User: The target is the HTH-type transcriptional regulator SarZ, from Bacilli.

Target sequence: MEKNIGRLVKKASNQLGREFDQFAKPYDLTGTQMSIIDFLSHDWKEEYFQQDIEKEFNIQRSTTTVLLQRMEKKELIYRQVSQKDARQKSVHLTQKAQDLVAECRSYFQLQEKELEERFSEDEIAIFEKILDYYVKKK

Starting nanobody, numbered sequentially: QLQLVESGGGLVQAGGSLRLSCTASGSANTMGWFRQGPGKEREFVAVIFKSIGGTYYVDSVKGRFTISRDNAKNTLYLQMNSLKSEDTAVYYCAALVITRNETKWYWGKGTRVTVSS

Co-folded model of the target and the binder:
């Protein structure tokens, strides 16, 4: 059978998504919600907006809007008028979500550590480069 | 700087049981066990999370090993039952500390478990 790297990437993404959803379920979260909690927990930016989430996760605006509405109803995030631009609302973690940050980050760190225990630094770097190609090709 | 000290390793016959302990010098968000068998790569064994206490195991030990922690004593346990020769390894305690400024893994020096057939 001829190799189809693109199909393999899609299969891997589907598998990782299923595993992540299973991990998140006892916390009453989806994997995507857990990923967003982790993302928003970092001090990479002073304020985060919906477009930051769209860009980070490579998801469409309409899908992101629905996702954030659901997270707001679960009391995981709240929005407030931006201190730098009153026409925009920044996205913030609630205390409920903050209490889950360590659990979310622990999951990602465990996945990274397992990869590091099985593959060399060079192999991982090459894999990242290939994945970056797929993310950015347009 | 978090320090981790394992104990409880030893020689045991197949089918037997052993209980490992790991005492941490402070609190950690997530604690777990990894192991490295002779000529093999280090592999994940089990992890326990602090806040909800969820546990995860590698498939090969599921149903035989039980991880637990005593947060008041900063002590992690691994109860190992129905031991097999494949479980022979150096077992490492691992702890993940997450703060506002950093996320860092800490490791013990390991305790040897040998399962004789």

Reply: All structures and binding outcomes here are computed predictions, not laboratory measurements.

User: Binder L96 rests on target S106 and Q109, while binder T103 touches target Q109 and hydrogen-bonds to R105. How does L96V+T103L compare with the starting parent?

Reply: It probably underperforms. The mutant cannot be placed reliably on SarZ. A shorter side chain at 96 or the missing hydroxyl at 103 could be responsible.

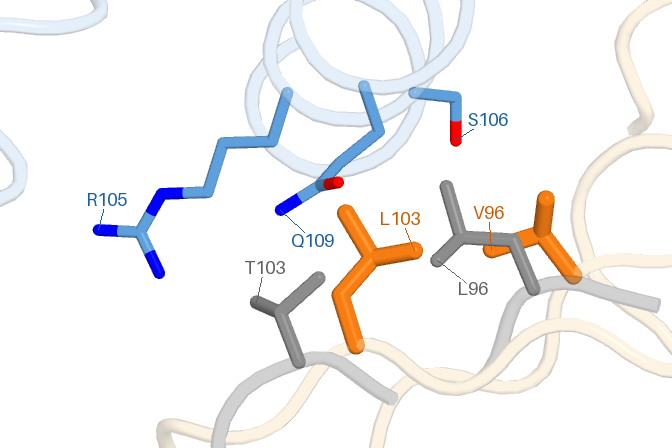
L96V+T103L near target R105, S106 and Q109, with old side chains gray, new ones orange and target residues blue. Only one of the repeated predictions is pictured each time, with dashes for its possible hydrogen bonds; the text counts only contacts that most of the models share.

User: Binder R100 forms a salt bridge with target D43, and binder W105 lies against target Q109 and K113. Is R100H+W105Q a stronger or weaker candidate?

Reply: Much weaker, by prediction, with no dependable binding geometry. It gives up a full positive charge and a broad aromatic surface together, so their costs cannot be separated.

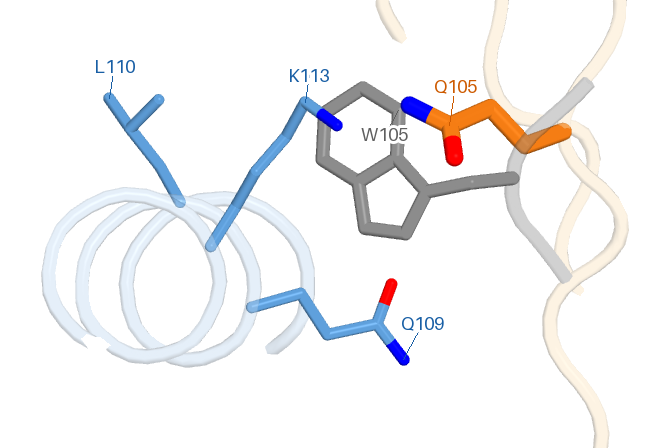
W105Q beside target Q109, L110 and K113.

User: Binder F49 contacts target F23, E103 and S106, and binder I52 meets target Y27. Would F49H+I52V disrupt binding?

Reply: Yes, predicted binding suffers, and the pose is uncertain. A more polar ring and a shorter side chain may cover these target aromatics less well.

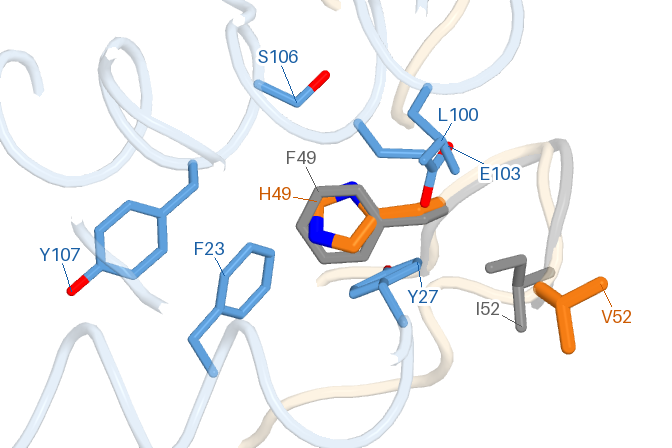
F49H+I52V overlaid on the parent's pose, near target F23, Y27, E103 and S106.

User: Is binding lost with T30N+F49L? It replaces that same F49, plus binder T30, which hydrogen-bonds to target S106.

Reply: Yes, it is expected to decline sharply. No convincing complex emerges. Leucine may be a poor substitute for the flat ring, or asparagine may misplace the hydrogen bond.

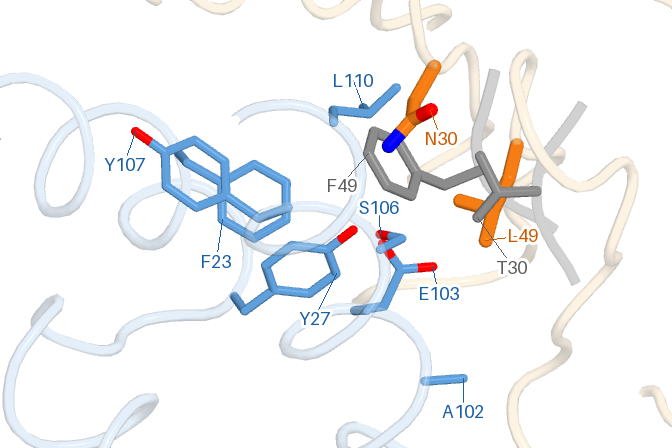
T30N+F49L among target F23, E103, S106 and Y107.

User: Evaluate I52L alone, where the binder's isoleucine touches target Y27.

Reply: It probably matches the parent, which stays. Leucine still meets Y27, suggesting either isomer serves, although nearby packing shifts and binder Y56 leaves target F23.

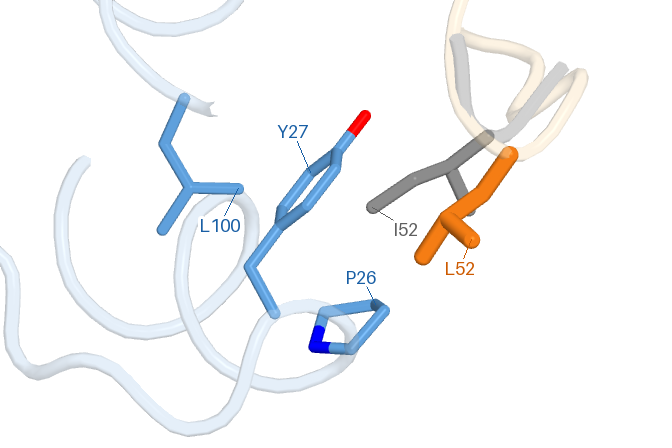
I52L beside target P26, Y27 and L100.

User: Binder F49 and Y56 both rest on target F23, with F49 also touching target E103 and S106. Is F49Q+Y56P stronger or weaker?

Reply: Weaker, the prediction suggests, and the mutant finds no reliable position on SarZ. Removing both rings may leave target F23 uncovered, and proline could also distort the binder's backbone.

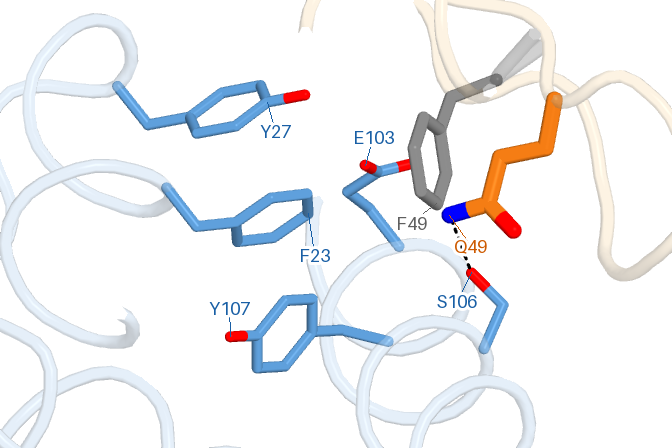
F49Q among target F23, Y27, E103, S106 and Y107.

User: Binder S51 hydrogen-bonds to target E103 through both backbone and side chain. Would S51L disrupt binding?

Reply: No, it greatly enhances predicted binding, and this mutant becomes the parent. L51 keeps the backbone bond and lies against E103. Binder F49 trades target E103 for Y107, and binder I52 reaches target P26. Nonpolar packing here seems worth more than the hydroxyl's bond.

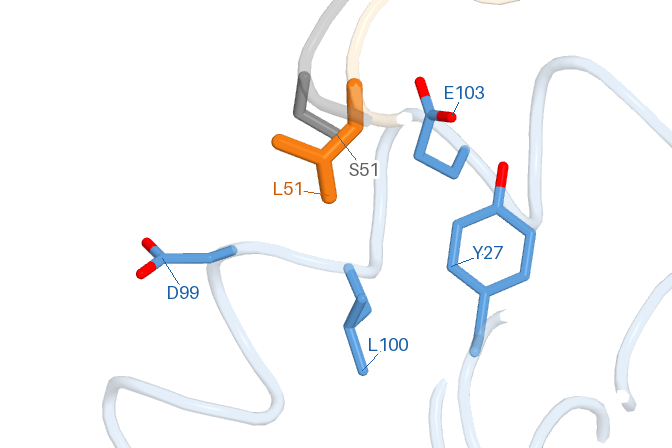
S51L among target Y27, D99, L100 and E103.

User: Binder V47 touches target L110, and binder I98 sits against target A102, R105 and S106. Is binding lost with V47W+I98Y?

Reply: No, modelled binding stays about the same, and neither change is kept. W47 still meets target L110, while Y98 contacts target V101 and R105. The larger rings appear to rearrange the packing without improving it.

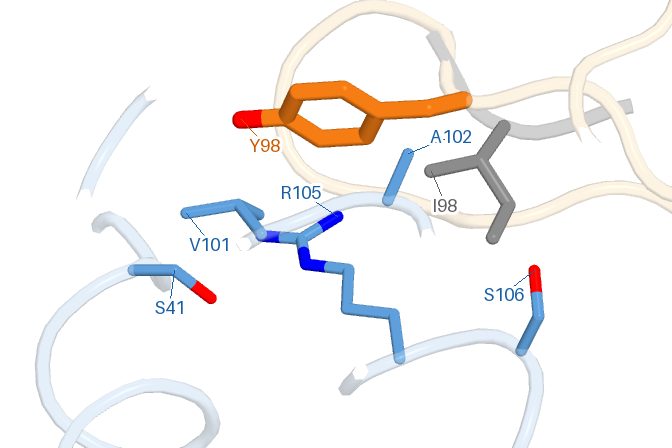
I98Y beside target V101, A102, R105 and S106.

User: Binder K50 only grazes target E103, and binder W105 now leans on target K113. How does K50Q+W105L compare with the parent?

Reply: It probably underperforms by a wide margin, with no trustworthy pose. Losing tryptophan's broad face against the target's lysine is a plausible cause, but K50Q may contribute.

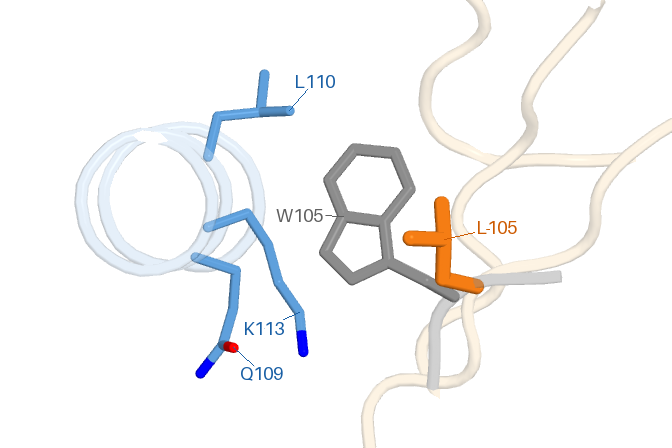
W105L near target Q109, L110 and K113.

User: Is L51N+W105E a stronger or weaker candidate? These binder positions rest on target E103 and K113, respectively.

Reply: Far weaker, as computed, and its placement is unresolved. Both changes swap hydrophobic surface for polar groups, and any attraction between glutamate and target K113 apparently cannot compensate.

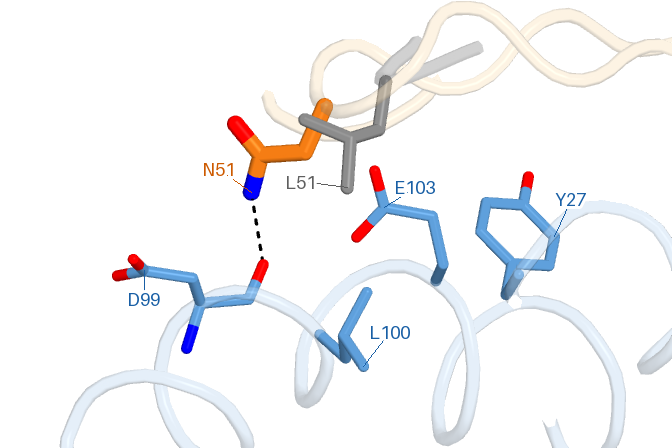
L51N near target Y27, D99, L100 and E103.

User: Binder T30 hydrogen-bonds to target S106, and binder I98 covers target A102, R105 and S106. Would T30S+I98F disrupt binding?

Reply: Yes, severely, according to the prediction. Yet S30 keeps the hydrogen bond and F98 touches the same residues, so the contacts do not explain the drop.

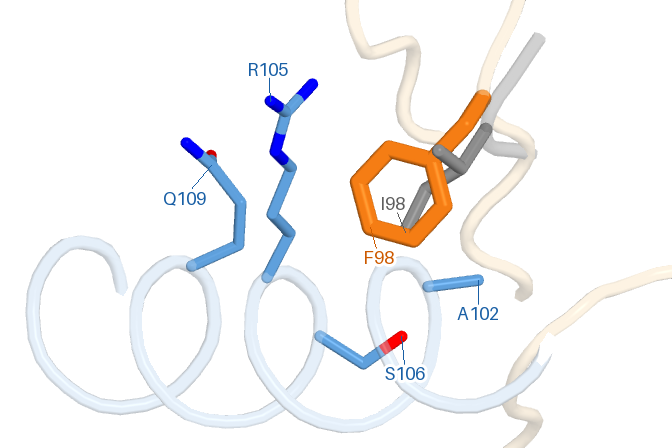
I98F beside target A102, R105, S106 and Q109.

User: Binder I52 touches target P26 and Y27, while binder G54 has no consistent partner. Is binding lost with I52L+G54L?

Reply: No, predicted binding improves, and both changes carry forward. Both leucines settle against P26 and Y27. Elsewhere, binder F49 gains target E103 and L110, while binder R42 loses its salt bridge to target E117. Since I52L alone is about neutral in an earlier parent, the added nonpolar surface at 54 is the likelier cause, though it is not tested alone.

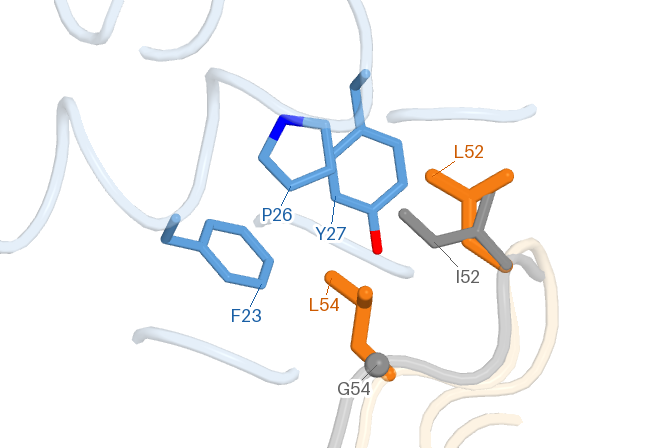
I52L+G54L beside target F23, P26 and Y27.

User: Evaluate L52F+L96V. Binder L52 contacts target P26 and Y27, and binder L96 contacts target S106 and Q109.

Reply: It probably falls below the parent. F52 retains only Y27, and V96 just brushes S106. The ring may fit less snugly and valine may be too short, but neither effect is isolated.

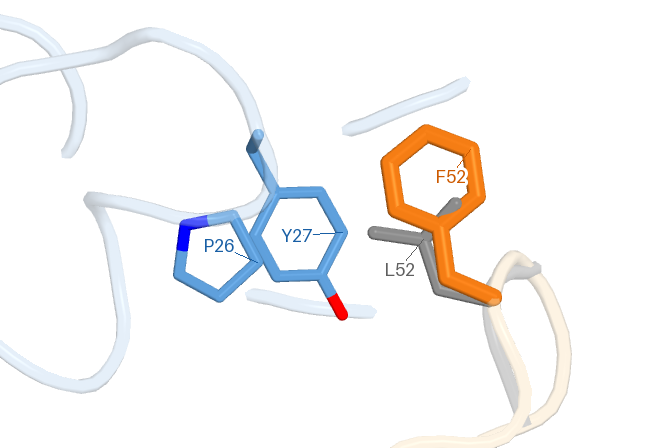
L52F next to target P26 and Y27.

User: Is L51N alone stronger or weaker? The binder's leucine lies against target E103 and makes a backbone hydrogen bond to it.

Reply: It is expected to be much weaker. N51 still touches E103, but the backbone bond is gone. With serine also trailing leucine, a hydrophobic side chain may be what seats this loop.

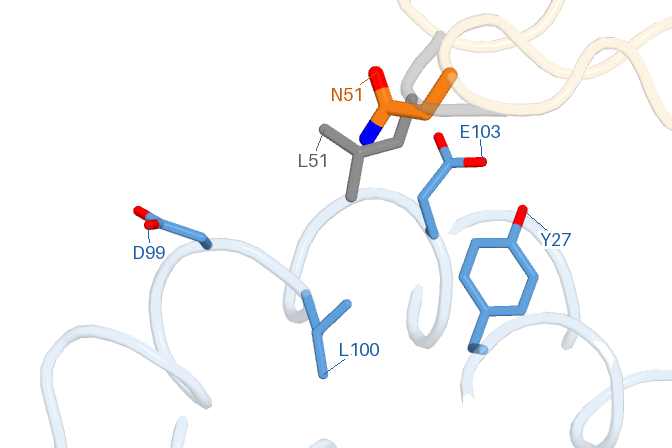
L51N with target Y27, D99, L100 and E103.

User: Binder N29 skims target A102 and S106, and binder T103 now rests on target Q109. Would N29D+T103D disrupt binding?

Reply: No, it strengthens modelled binding, so this mutant becomes the parent. D29 sits against target A102, while D103 forms a salt bridge with target R105 and hydrogen-bonds to Q109. The bridge from binder R42 to target E117 also returns. Pairing an acid with target R105 plausibly helps, although D29 may share the credit.

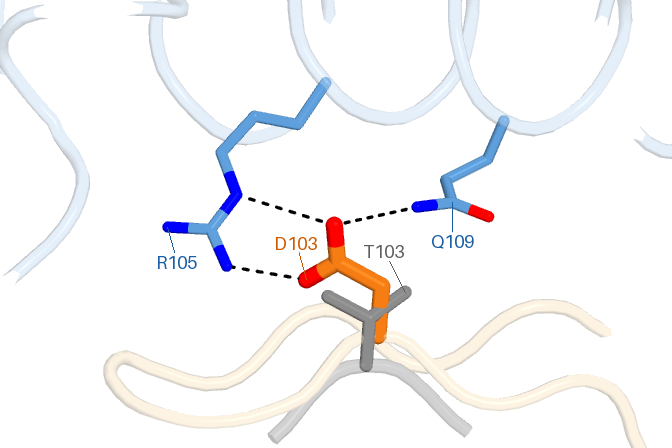
T103D beside target R105 and Q109.

User: Binder I98 now touches target A102 and R105. Is binding lost with I98T?

Reply: Yes, computed binding weakens, so the parent stays. T98 keeps R105 but loses A102, and binder R100 loses its salt bridge to target D43. Smaller, more polar threonine may support this loop less well.

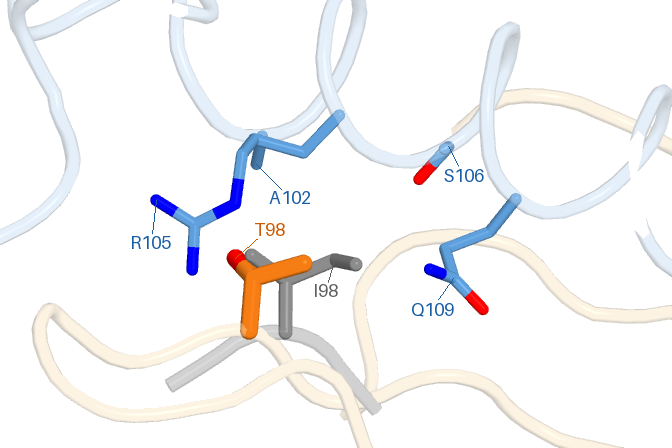
I98T near target A102, R105, S106 and Q109.

User: Which design is best overall, and what does SarZ want from a binder?

Reply: The best carries N29D+S51L+I52L+G54L+T103D. Its interface is confidently modelled, and it is predicted to bind far better than the start.

Its sequence: QLQLVESGGGLVQAGGSLRLSCTASGSADTMGWFRQGPGKEREFVAVIFKLLGLTYYVDSVKGRFTISRDNAKNTLYLQMNSLKSEDTAVYYCAALVITRNEDKWYWGKGTRVTVSS

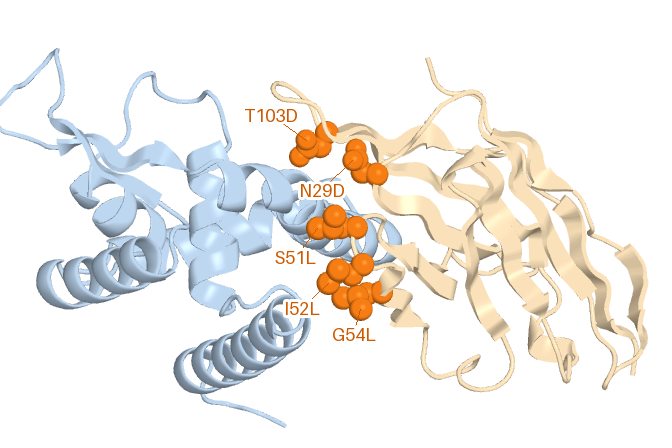
The final complex, with SarZ pale blue, the nanobody pale orange and side chains that differ from the start as orange spheres.

The predictions favor leucine at binder position 51, lying against target Y27 and E103 with its backbone bond intact; this is the clearest single effect. They also favor leucines at 52 and 54 over target P26 and Y27, and aspartates at 29 and 103, tested only together, with the latter pairing with target R105.

Around these, the favored design keeps binder F49 on target F23 and Y107, and binder W105 on target L110 and K113. The binder's aliphatic L96 and I98 cover the target helix from A102 to Q109, binder T30 hydrogen-bonds to target S106, and binder R42 and R100 pair with target E117 and D43.

The predictions disfavor small polar residues at binder positions 51 and 98. Every mutant that replaces F49 or W105, shortens L96 or alters T30 also fares worse, though always alongside another change, so those warnings are less certain.